# Fitting a helical minibinder against a surface of loops

A site built mostly from loops poses a mixed chemical problem. Hydrophobic side chains, charged groups and exposed backbone lie close together, and a binder must compensate for the water it displaces from the polar groups. Here the site belonged to the anaerobic ribonucleoside-triphosphate reductase-activating protein from Bacillales, and the binder was a 63-residue helical miniprotein. Every structure, and every verdict on whether a swap strengthened, weakened or preserved binding, came from computation rather than measurement.

Target sequence: MRVVNIVHDSIVDGPGLRTVFFFSGCAHRCKGCHNPESWNPEYGDEWDVESLYREAVGNELCDVTFSGGDPFYQGTGIMNLAKMLKKAGKRIWCYTGYTFEEIQKRPLFKSTLEYIDVLVDGRFREAERDLTLKFKGSRNQRLIDVQKSMNESTVILWDEH

Starting binder sequence: SLKELENRLYDIYYFFKRIIKEMKEMGFVKEGERFEKALDDAVRAALKLIVILERIEKARRSQ

Folding the sequences together gives this model.
Amino acid sequence: MRVVNIVHDSIVDGPGLRTVFFFSGCAHRCKGCHNPESWNPEYGDEWDVESLYREAVGNELCDVTFSGGDPFYQGTGIMNLAKMLKKAGKRIWCYTGYTFEEIQKRPLFKSTLEYIDVLVDGRFREAERDLTLKFKGSRNQRLIDVQKSMNESTVILWDEH
Amino acid sequence: SLKELENRLYDIYYFFKRIIKEMKEMGFVKEGERFEKALDDAVRAALKLIVILERIEKARRSQ
């Protein structure tokens, strides 16, 4: 898996404290993207899934966030990592430029959702940018409770309560 | 509850983030950056405490 950066103890990429994996590779090329170098799938360093797993579980107080380019660009690697982290009791947030609906149309992407707790979906839109938004970059993005949404076959937004 | 405390902490965090943004726009860039760092550090420390307390609470319920 190609990783641009690993940030421990993040307070802005989901609730509580999070270990954030910033992956490389993105097909969205959003205008005003905060990390355009992450569009290159060859950018960053190569990590095996077990090494990323150990980075996350080694930080006991943190849950996990997948971010960067687009985590779904990592294919089966991100699914395997999400599965391992979920088994270790980590709550997983995932930032993606795909929509929840688009992800469900692709069997591998849909299988990855089984292990995601909250999906922050939608392409970043500079015209809807708001730096004060809680856990998202632009107003068009949604915070989706993945498990409830899959169980009820409709989009249910994540509720902090 | 610990969940309510966490939510209130985030409300305070984003309230001050807005003030810091306004300070920087008014020309107080260095002061805004210093205050932002102090805010981030304080909120991170408070969240660490909340996470630890949450784990203690969960462990007691499982016993």

Each design was made from, and compared with, the best one so far, called the reference.

## Helix 2 along the hydrophobic patch

The first design, L47S, replaced a helix 2 leucine that rested on target I11, G16 and L17. The swap was predicted to make binding weaker. No reliable bound structure emerged, but serine was probably too small and polar to cover this patch.

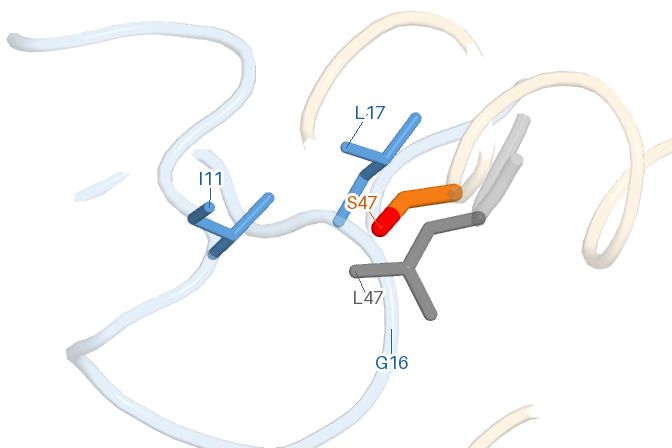
Binder swap L47S beside target I11, G16 and L17, with the old side chain gray, the new one orange and target residues blue. Dashes in these pictures mark polar contacts in a single prediction; some don't hold up in repeat predictions, and the text doesn't count them.

R55Y replaced an arginine that lay against target E60 and L61, hydrogen-bonded to the E60 backbone and sat near the like charge of target K90. With R55Y installed, the binder was expected to prove equivalent. Its placement was uncertain, leaving the tyrosine's contacts unknown, and the swap was not kept.

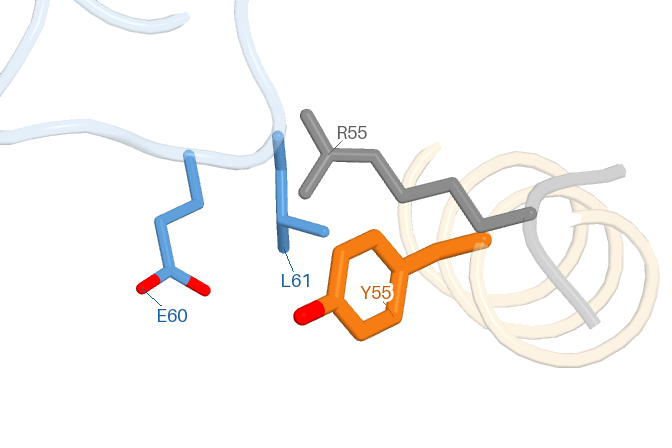
Binder swap R55Y beside target E60 and L61.

## The two helices around target G16

E6D+Y10F altered helix 1. Binder E6 had hydrogen-bonded to the backbone of target G16, while Y10 had bonded to the backbone of target I11, G14 and G16 and touched P15, K134 and F135. With both swaps, predicted affinity decreased. The complex could not be modelled reliably. Shortening the acid and removing the hydroxyl may have cost hydrogen bonds, but neither swap could be blamed individually.

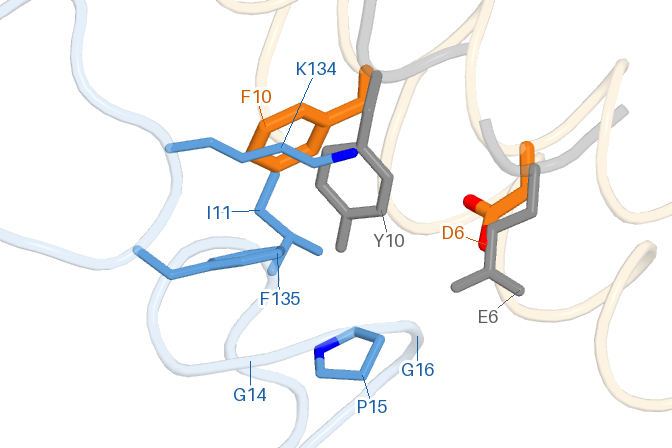
Binder swaps E6D+Y10F with target I11, G14, P15, G16, K134 and F135.

L47R put arginine in place of the leucine covering target I11, G16 and L17. It made computed binding weaker. No dependable arrangement was found, although the cost of burying a charge against nonpolar groups was a plausible cause.

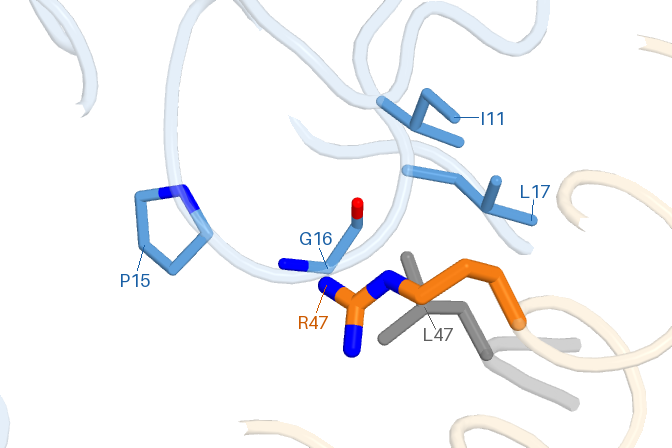
Binder swap L47R near target I11, P15, G16 and L17.

L47W+R55Y changed the same leucine along with the arginine lying on target E60 and L61. With this pair installed, the binder was predicted to be inferior, and its position was unresolved. Because R55Y alone had been neutral, suspicion fell on the tryptophan, which was perhaps too bulky.

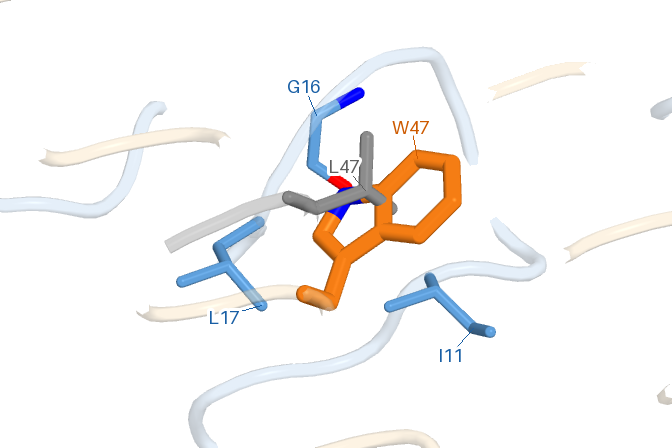
Binder swap L47W beside target I11, G16 and L17.

## Helix 2 from target L61 to D9 and I11

I52V trimmed a methyl group from an isoleucine that leaned on target L61. After this swap, predicted affinity stayed put. Valine only grazed L61, and binder N7 lost its packing against target H161, suggesting that neither contact mattered much. The starting sequence remained the reference.

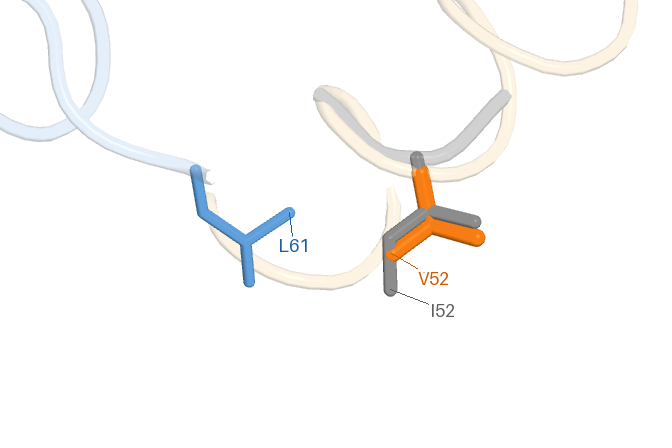
Binder swap I52V beside target L61.

K48R+R55L replaced a lysine that formed a salt bridge with target D9 and touched L17, together with the arginine beside target E60, L61 and K90. The pair made predicted binding stronger and entered the reference. Binder R48 kept the lysine's contacts and also reached target L61, whereas L55 only brushed E60 and L61. Broader packing, relief of repulsion from K90, or both could have accounted for the gain.

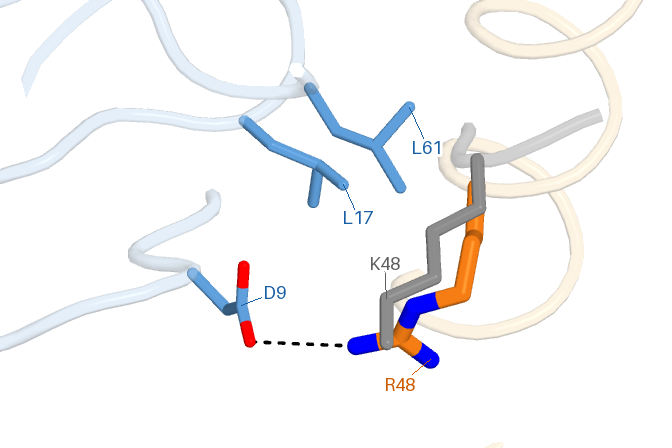
Binder swap K48R with target D9, L17 and L61.

L47M exchanged the leucine on target I11, G16 and L17 for methionine. With it installed, the binder was computed to be equivalent, so leucine stayed. Methionine covered the same residues, and binder V51 gained contact with target L17. A flexible hydrophobic chain of similar size apparently served equally well.

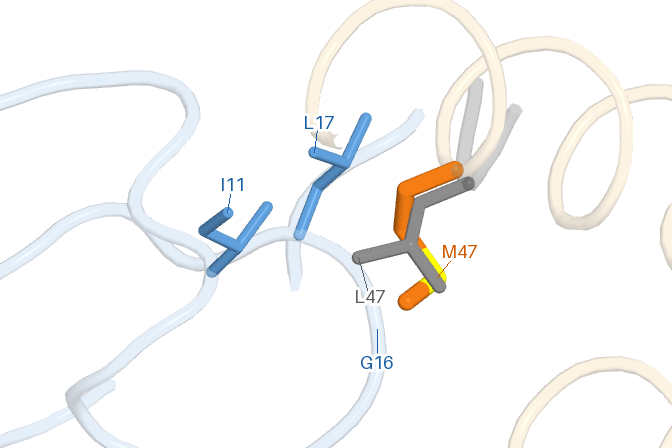
Binder swap L47M beside target I11, G16 and L17.

R44I+R48Y replaced two binder arginines. R44 had hydrogen-bonded to the backbone of target D9 and touched I11, while R48 had paired with the charge of D9 and touched L17 and L61. With these swaps, predicted affinity fell sharply. No trustworthy complex emerged. Losing both polar links to D9 was a likely cause, although the two effects were not separated.

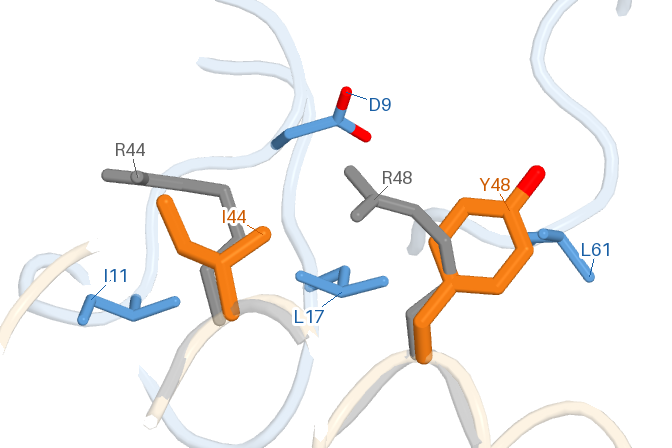
Binder swaps R44I+R48Y with target D9, I11, L17 and L61.

V43Y+L47M changed a valine touching target I11 and the leucine on target I11, G16 and L17. The combination made modelled binding weaker and left the binder's placement in doubt. Since L47M alone had been tolerated, the tyrosine was probably responsible, perhaps by crowding I11.

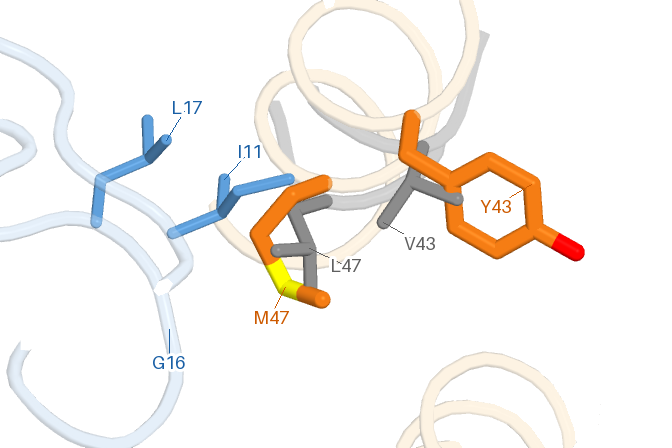
Binder swaps V43Y+L47M near target I11, G16 and L17.

## Helix 1 between the target loops

Y10I removed the tyrosine that bonded to the backbone of target I11, G14 and G16 and lay against P15, K134 and F135. With isoleucine installed, the binder was expected to be equivalent, and the reference stood. Binder I10 touched only target K134, and R48 lost contact with target L61, but binder D11 gained a salt bridge to K134. That bridge may have offset the losses, or tyrosine may have contributed less than its contacts implied.

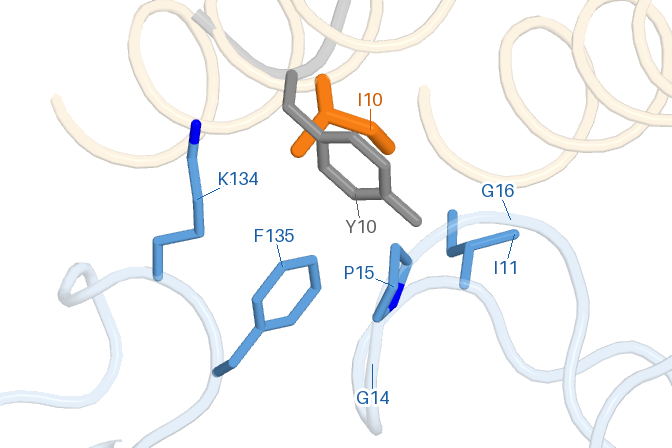
Binder swap Y10I with target I11, G14, P15, G16, K134 and F135.

Y14R replaced a tyrosine resting on target T132, L133 and K134. In this case, predicted affinity decreased. Arginine retained only the K134 contact, bringing two positive charges together. Binder R18 also lost target T132, and R48 lost target L61. Repulsion and reduced packing probably both contributed.

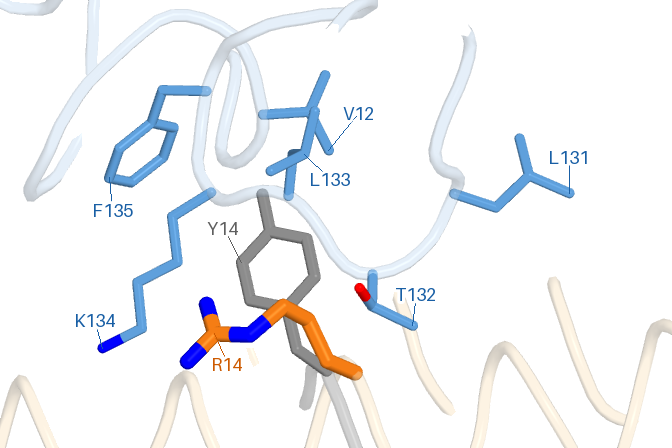
Binder swap Y14R with target V12 and L131 through F135.

E6P+R18V replaced the glutamate bonded to the backbone of target G16 and an arginine touching target T132. The pair made no appreciable difference to predicted binding and was not kept. Binder P6 had no lasting contact, V18 still met T132, and D11 gained the bridge to target K134. Neither original side chain appeared essential in this setting.

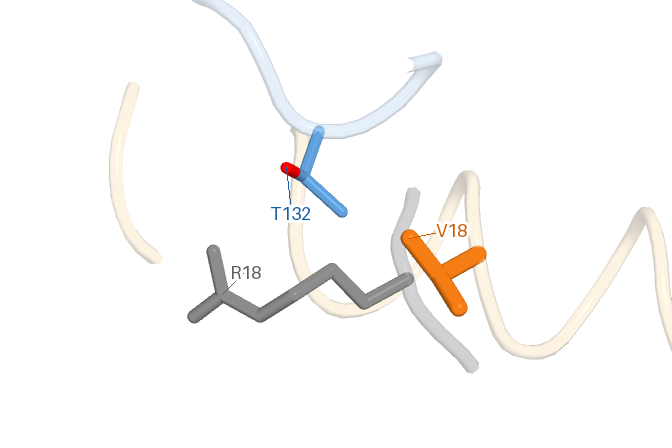
Binder swap R18V beside target T132.

Y10Q returned to the tyrosine that bonded to the target backbone at I11, G14 and G16 and touched P15, K134 and F135. With glutamine installed, the binder was predicted to be superior and became the reference. Q10 kept those hydrogen bonds and the contacts with P15 and F135, but no longer touched K134. That target lysine gained a backbone hydrogen bond with binder N7 and a salt bridge with binder D11, while binder E6 traded its bond to G16 for packing. Glutamine plausibly combined two benefits, satisfying the loop backbone as tyrosine had and permitting the salt bridge as isoleucine had.

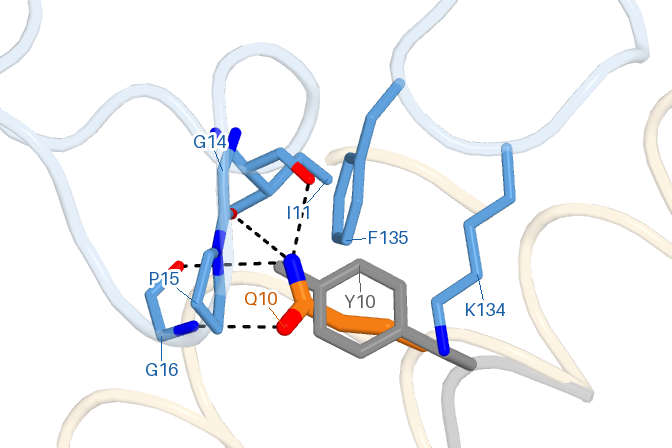
Binder swap Y10Q with target I11, G14, P15, G16, K134 and F135.

## The L61 edge and the binder's loop

V51A shortened a helix 2 valine that sat against target L61. Following this swap, predicted affinity increased, and the design became the reference. Alanine still touched L61, and binder L55 now packed there too. On helix 1, E6 gained contact with target P15, and N7 hydrogen-bonded to target E160. The smaller side chain may have let the helices settle more snugly.

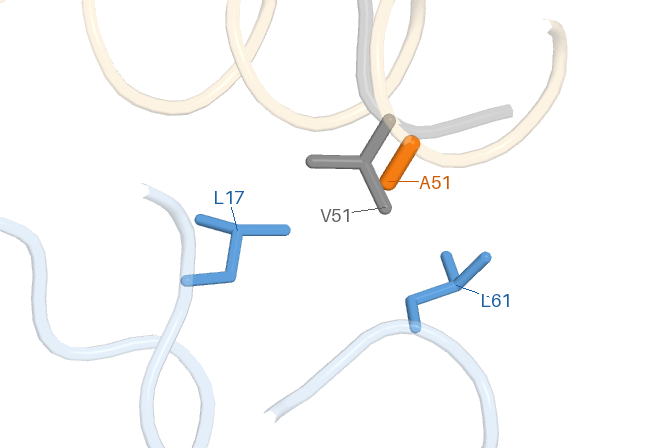
Binder swap V51A beside target L17 and L61.

F28Y added a hydroxyl to a phenylalanine in the binder's loop that had no persistent contact with the target. The swap left computed binding about the same and was not kept. Tyrosine likewise made no lasting contact, which probably explained the result.

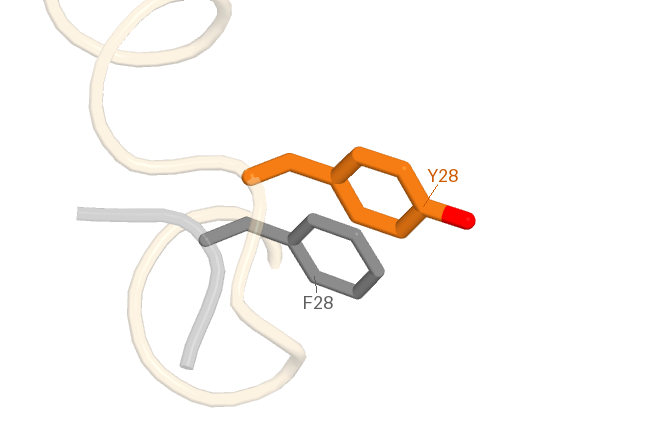
Binder swap F28Y, with no target residue near enough to be drawn.

## The assembled interface

The best design carried Y10Q+K48R+V51A+R55L. It was predicted to bind far better than the starting binder, and its interface was modelled with confidence.

Final binder sequence: SLKELENRLQDIYYFFKRIIKEMKEMGFVKEGERFEKALDDAVRAALRLIAILELIEKARRSQ

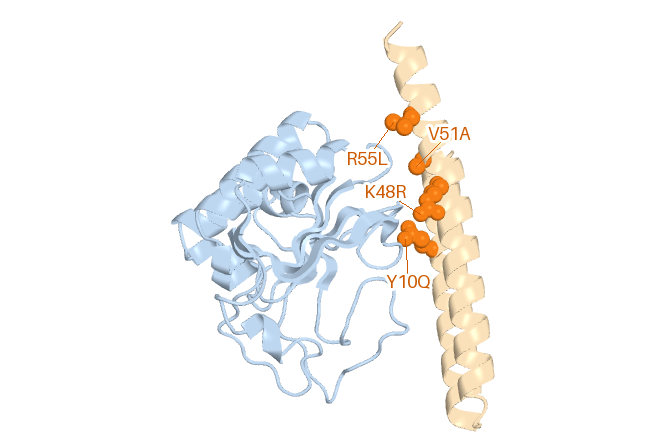
The whole final complex, with the target pale blue, the binder pale orange and the side chains changed from the start as orange spheres.

On helix 1, the predictions favored glutamine at binder position 10 to hydrogen-bond with the backbone of target I11, G14 and G16, alongside N7 and D11 to engage target K134. They preferred tyrosine to a positively charged arginine at position 14, against target T132 through F135.

On helix 2, they favored a medium-sized hydrophobic residue, leucine or methionine, at position 47 over target I11, G16 and L17. Alanine suited position 51 beside target L61. Arginines at 44 and 48 held target D9, with R48 favored in combination with leucine at 55. The changes to avoid were a small polar or charged residue at 47, probably bulky aromatics at 43 or 47, and above all the joint loss of the two arginines facing target D9.